# Side-chain swaps in a minibinder against a DUF2620 protein

The site on this DUF2620 domain-containing protein from Enterobacterales is largely nonpolar and rich in small residues. A binder has to cover that surface closely while finding partners for exposed backbone groups and a few polar side chains. All structures and binding effects described here are predicted by computation rather than measured.

Target sequence: MKKIGVAGLQRELIKQTIETAAPGSFEVFIYNDMDAALKVKSGQLDYYIGACNTGAGAALSIAIAVIGYNRSCTIAKPGIKAKEEQIARLVSEGKVAFGLSVEHIEHAIPLLVNYLK

Starting binder, 67 residues: MLFRFGDYKVIMMDDKKRGKHYATAAPVEDVPEDEGELEAFEESQKPFSAELTREGFEDLISALKNQ

The two are predicted to dock like this:
């Protein structure tokens, strides 16, 4: 069972959205951004998802620094919804750290976790 | 301190007046190039930024430089 660390703004909503969209598929843990990123780096978490107001924010800065730019991405920006084909491509490229703006949680998270399963 | 990664800038902020250290990222187009506007932008971002220990802040800067 894959393990996801969720962090940032409305992280409880992210967790609830994952559990609703993919019940029984993931263990979901709420961490601060630094702890989640370090646990992905160490292999204690498979994925890190963080939300902020800008789609980048704290989550992406820490993911880039700790995990690396080539394993980190943003899936949804303010005013720009996530695109399923882009999410599929990012996951196929081996991305493990995902930032998004809070307004897109309920739309983007179901799409993302369908490909992370 | 600013680092550019593709379409994003990572912003490491050493707030000596508050004794605090912050990290955030923003799209390149959102980050002002004018010094005065940049200072105001950074201030506006701090409530939404990761707050780090001094050691964590310095470690992240070092890691960002070695990307």

Initially, binder Ala25 in strand 3 forms a backbone hydrogen bond with target Gly57, while the binder's strands and second helix cover the target from Ala56 to Tyr69. Each candidate swaps binder residues in the best design so far, and its swaps are kept only if it ranks higher.

1. A26M and A63W enlarge two binder alanines: Ala26 has no steady target contact, and Ala63 grazes target Ala65. The candidate ranks lower than the start. No reliable binding mode emerges, and either larger side chain may be hard to accommodate.

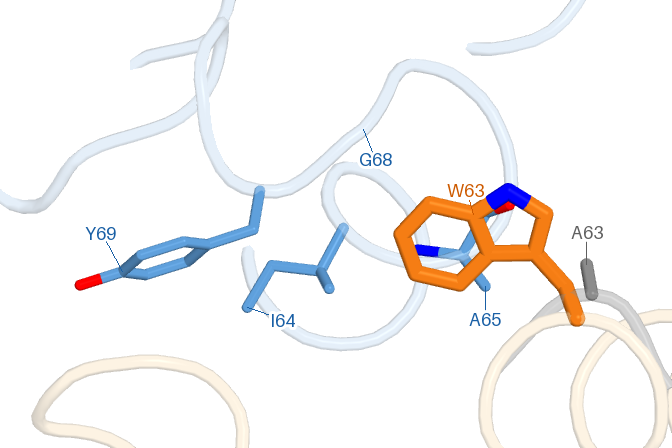
A63W, overlaid on the earlier pose, with the old side chain in gray, the new one in orange and target Ile64, Ala65, Gly68 and Tyr69 in blue. Here and below, any dashes link polar atoms that lie close in one sampled model; the text counts only contacts that most of the models share.

2. A23Q replaces an alanine that brushes target Ala58 and Ser61, and L60F a leucine resting against target Met34 and Ala65. This candidate is predicted to bind more tightly, and both swaps are kept. Binder Gln23 hydrogen-bonds to the side chain and backbone of target Ser61, binder Phe60 extends its reach to target Val66, and binder Thr24 gains a hydrogen bond to the backbone of target Ala58. Either swap could explain the gain.

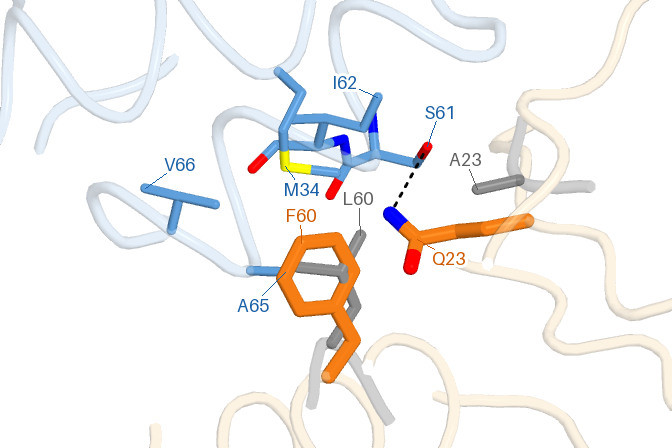
L60F and A23Q with target Met34, Ser61, Ile62, Ala65 and Val66.

3. Y8E removes a ring now lying against target Ala56, Leu60, Thr74 and Lys77, while S49A changes a serine in light contact with target Ala58. The pair ranks far lower and yields no dependable complex. Trading a broad aromatic surface for a charge beside nonpolar residues is a plausible cause, although the swaps are not separated.

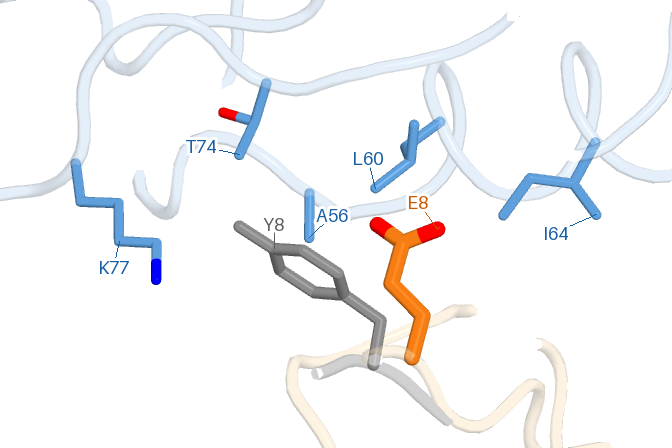
Y8E, overlaid on the earlier pose, with target Ala56, Leu60, Thr74 and Lys77.

4. T24G strips the side chain from binder Thr24, which hydrogen-bonds to the backbone of target Ala58. Predicted binding is much weaker, and the binder's placement becomes uncertain. Glycine probably costs contact surface and may also loosen strand 3, since threonine suits a strand much better.

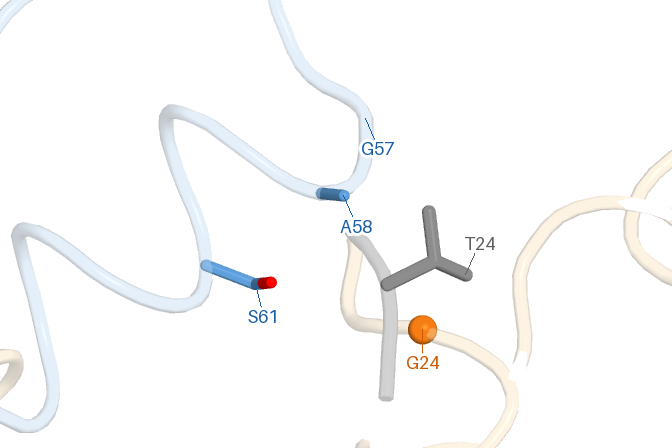
T24G, overlaid on the earlier pose, with target Gly57, Ala58 and Ser61.

5. Q23A and F60A shorten the glutamine bonded to target Ser61 and the phenylalanine covering target Met34, Ala65 and Val66. The candidate underperforms severely in silico, with no trustworthy docked structure. Loss of the ring's nonpolar surface could account for this, but the glutamine is removed at the same time.

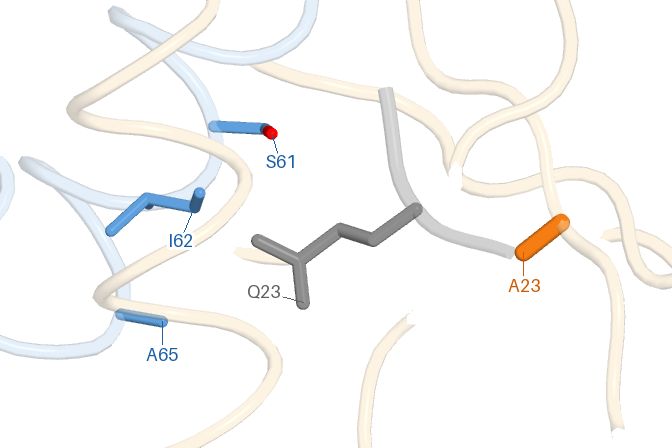
Q23A, overlaid on the earlier pose, with target Ser61, Ile62 and Ala65.

6. T24W replaces the threonine bonded to the backbone of target Ala58, and L64I reshapes a leucine lying on target Ala65. The result ranks far lower, and its contacts cannot be assigned reliably. Tryptophan may be too bulky so near the target backbone, or isoleucine may suit the binder helix less well.

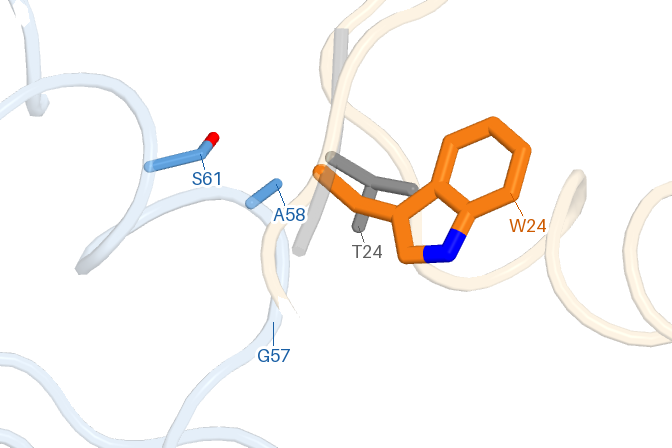
T24W with target Gly57, Ala58 and Ser61.

7. Q23F exchanges the hydrogen-bonding partner of target Ser61 for a ring, while A63V enlarges the alanine that skims target Ala65. This candidate is predicted to bind much more weakly. Crowding at either position is conceivable, but there is no reliable pose to confirm it.

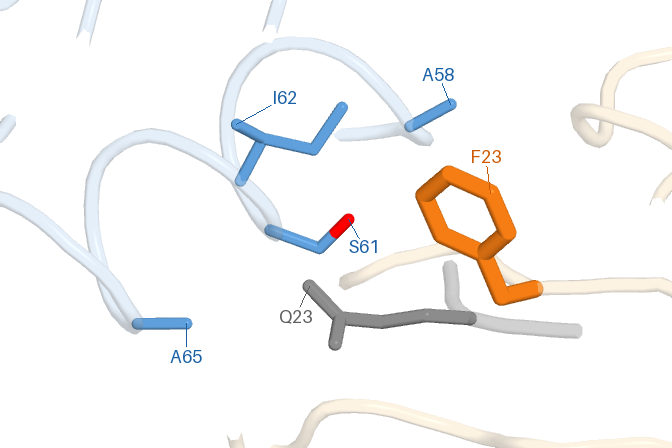
Q23F with target Ala58, Ser61, Ile62 and Ala65.

8. F48D changes a loop phenylalanine with only glancing contact to target Asn53 and Ala58, and G56Q a helix glycine with no steady target contact. The candidate outperforms the best design so far in silico, so both swaps carry forward. Binder Asp48 hydrogen-bonds to target Asn53 and binder Gln56 just reaches target Met34, while binder Tyr8 leaves target Thr74 and binder Thr24 loses its bond to target Ala58. The gain might reflect the new bond, removal of a poorly buried ring or a steadier helix.

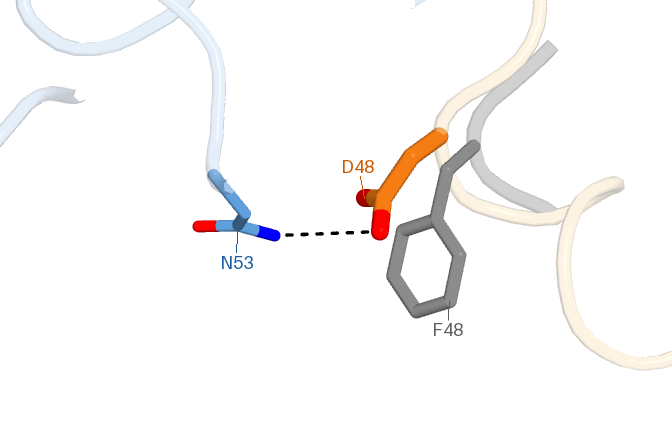
F48D with target Asn53.

9. T24N and A50W alter residues that sit against target Gly57 and Ile62, respectively. Together they rank lower. Binder Asn24 keeps its contact and bonds to the backbone of target Ala58, binder Trp50 spreads over target Asn32, Met34 and Ile62, and binder Tyr8 reaches target Lys77. These added contacts do not explain the decline.

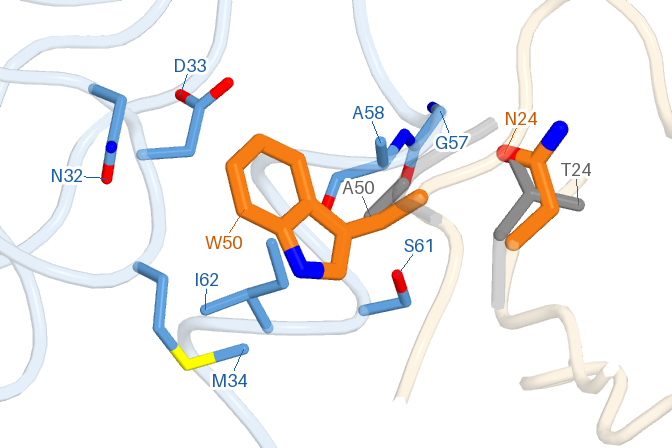
A50W and T24N with target Asn32, Met34, Gly57, Ala58 and Ile62.

10. F60V puts a small branched side chain in place of the ring over target Met34, Ala65 and Val66. The candidate is predicted to bind more weakly. Binder Val60 only grazes target Met34 and Ala65, and binder Gln23 picks up target Ile62 but loses its bond to the target Ser61 side chain. Valine appears too short to cover this nonpolar patch.

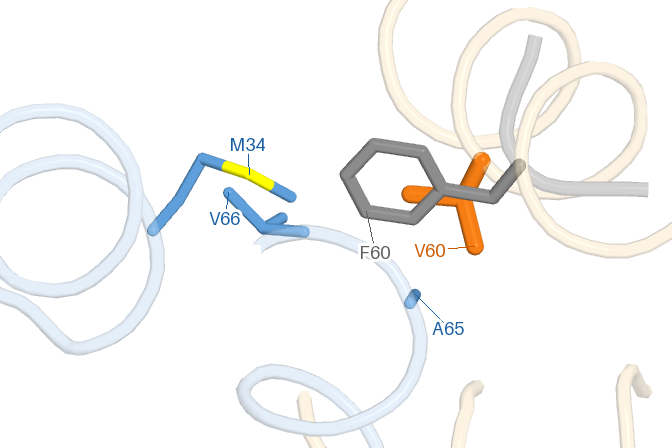
F60V with target Met34, Ala65 and Val66.

11. T24V replaces the hydroxyl of the threonine beside target Gly57 with a methyl, and F60A removes the ring that meets target Met34, Ala65 and Val66. This combination ranks far lower and gives no convincing bound arrangement. The drop fits a need for bulk at binder position 60, though the threonine swap may contribute.

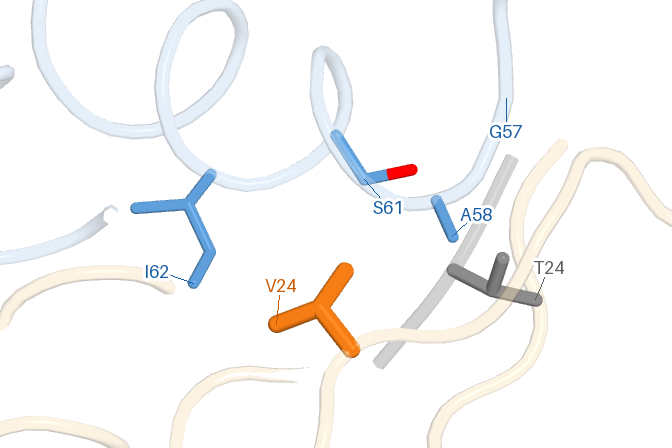
T24V with target Gly57, Ala58, Ser61 and Ile62.

12. F5Y adds a hydroxyl to the ring against target Ile64 and Tyr69, and Q67F replaces the glutamine that hydrogen-bonds to the backbones of those same residues. In silico, the candidate underperforms by a wide margin. Binder Tyr5 retains the ring's contacts, binder Phe67 lies on target Ala65 and Gly68, and binder Tyr8 gains a bond to target Thr74. The lost backbone hydrogen bonds are a likely cost, but an effect of F5Y cannot be excluded.

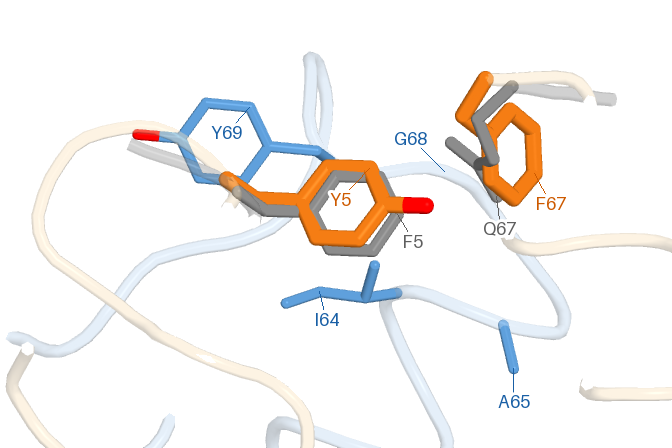
Q67F and F5Y with target Ile64, Ala65, Gly68 and Tyr69.

13. D7A neutralizes a loop aspartate that brushes target Tyr69. A25I enlarges the alanine that pairs with the backbone of target Gly57 and nestles against target Leu60 and Ser61. Much weaker binding is predicted, with no well-defined complex. Isoleucine could push the paired backbones apart, or the binder loop could depend on its aspartate.

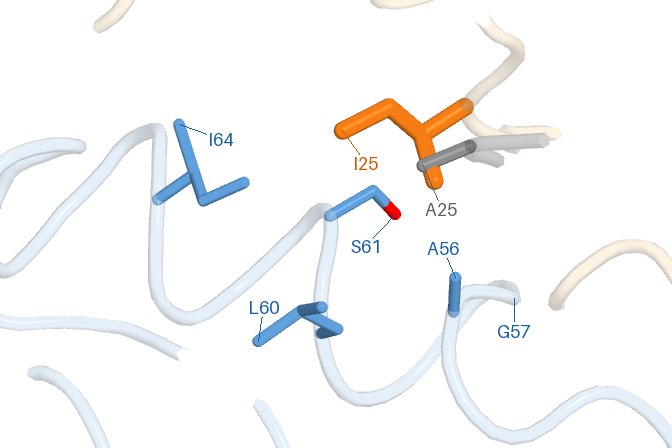
A25I with target Gly57, Leu60 and Ser61.

14. D48G removes the side chain that hydrogen-bonds to target Asn53. The candidate ranks about the same, so binder Asp48 stays. The glycine lightly touches target Ala58, and binder Tyr8 regains target Thr74. The bond to target Asn53 therefore seems to add little.

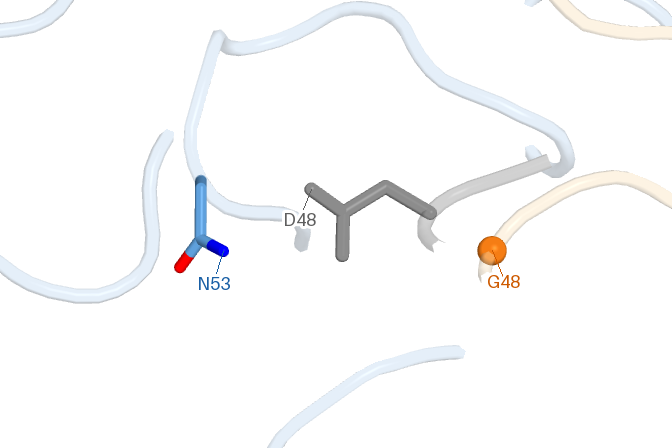
D48G with target Asn53.

15. D7G and Q56V change residues in marginal contact with target Tyr69 and Met34, respectively. The candidate ranks far lower and cannot be placed on the target with confidence. Such faint contacts do not explain the drop, which might instead reflect a more flexible loop or a less stable helix in the binder.

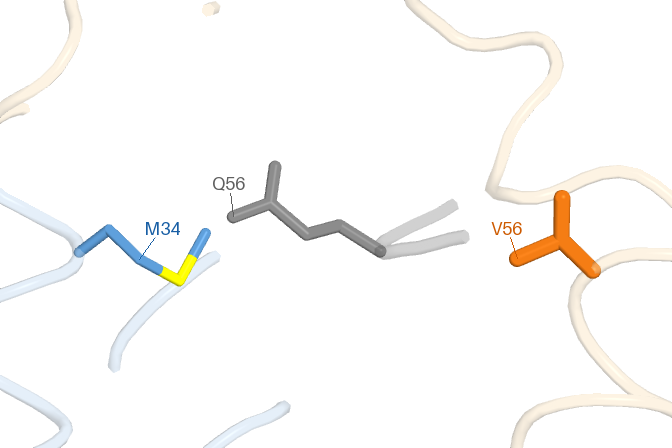
Q56V, overlaid on the earlier pose, with target Met34.

16. F5I and Y8M replace two rings, the first against target Ile64 and Tyr69 and the second against target Ala56 and Leu60. Binding is predicted to be far weaker, and the bound geometry is unresolved. Both replacements are nonpolar, which suggests that ring shape or size matters at one or both positions.

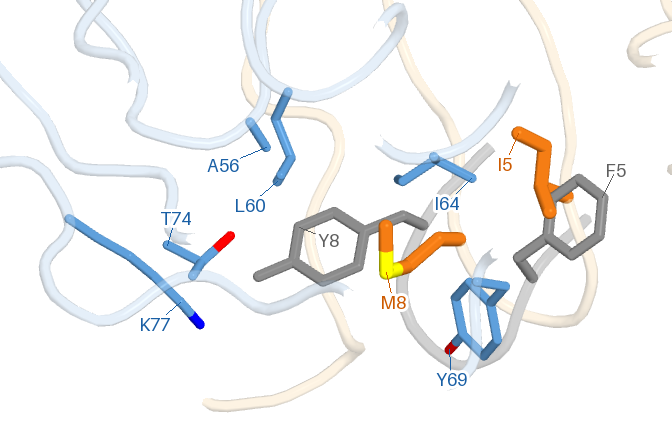
Y8M and F5I with target Ala56, Leu60, Ile64 and Tyr69.

17. F5I, at the ring touching target Ile64 and Tyr69, is now paired with T24V, at the threonine beside target Gly57. The candidate underperforms heavily in silico. Both new side chains keep those partners, while binder Val10 loses target Ser61, binder Tyr8 bonds to target Thr74 and binder Ala50 meets target Ala58. These modest shifts leave the size of the loss unexplained, and neither swap is isolated.

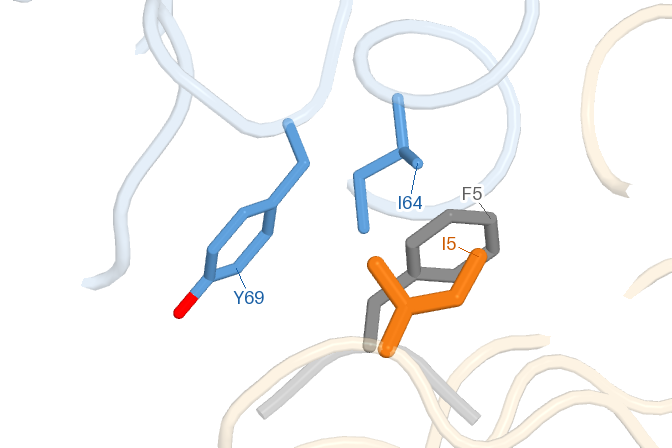
F5I with target Ile64 and Tyr69.

18. Q23A alone removes the glutamine that hydrogen-bonds to the side chain and backbone of target Ser61. The candidate ranks higher, and the swap is kept. Binder Ala23 only brushes target Ala58 and Ser61, but binder Asp48 now pairs backbone to backbone with target Ala58, binder Ala50 rests on that same residue, and binder Phe60 adds target Ile62. The smaller side chain may let the binder seat more closely. In hindsight, L60F is the likelier source of the gain in candidate 2.

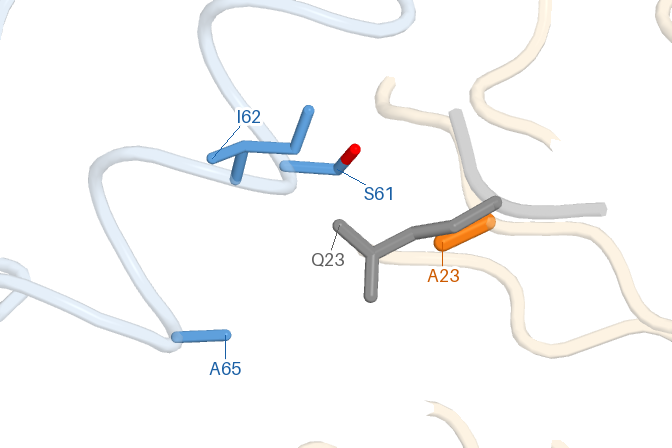
Q23A with target Ser61, Ile62 and Ala65.

Candidate 18 is the best design overall and ranks far higher than the start, with a confidently predicted interface. It carries F48D, G56Q and L60F, with binder position 23 back at alanine.

Final sequence: MLFRFGDYKVIMMDDKKRGKHYATAAPVEDVPEDEGELEAFEESQKPDSAELTREQFEDFISALKNQ

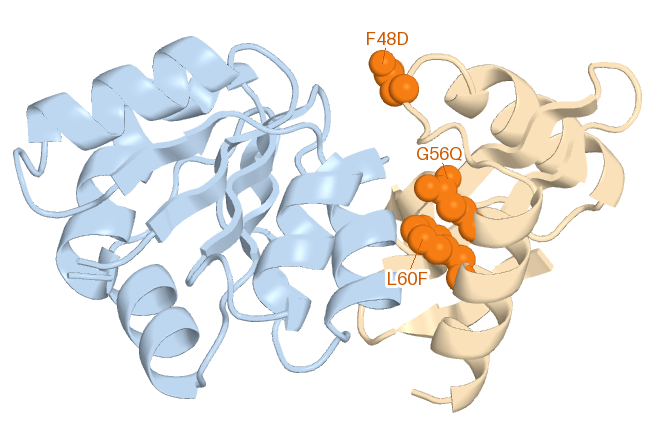
The final complex, with the target in pale blue, the binder in pale orange and the side chains that differ from the start as orange spheres.

Against this target, the predictions favor close backbone pairing surrounded by nonpolar packing. The clearest packing preference is for a large side chain at binder position 60, where phenylalanine covers target Met34, Ile62, Ala65 and Val66 and valine falls short. Binder Phe5, Tyr8, Val10 and Leu64 extend the cover across target Ala56, Leu60, Ile64, Ala65 and Tyr69. Binder Thr24 lies against target Gly57, while binder Ala25, Asp48 and Gln67 hydrogen-bond to the target backbone.

The favored binder keeps threonine at position 24, rings at 5 and 8, glutamine at 56 and 67, and alanine at 23, 25, 50 and 63. Of these, only positions 23 and 24 are tested singly, so the others are less certain. At binder position 48, aspartate and glycine fare alike. The predictions argue against shrinking the interface rings, placing glycine at binder position 24, or adding bulk where the chains approach closely, even when the larger side chain brings extra contacts or hydrogen bonds.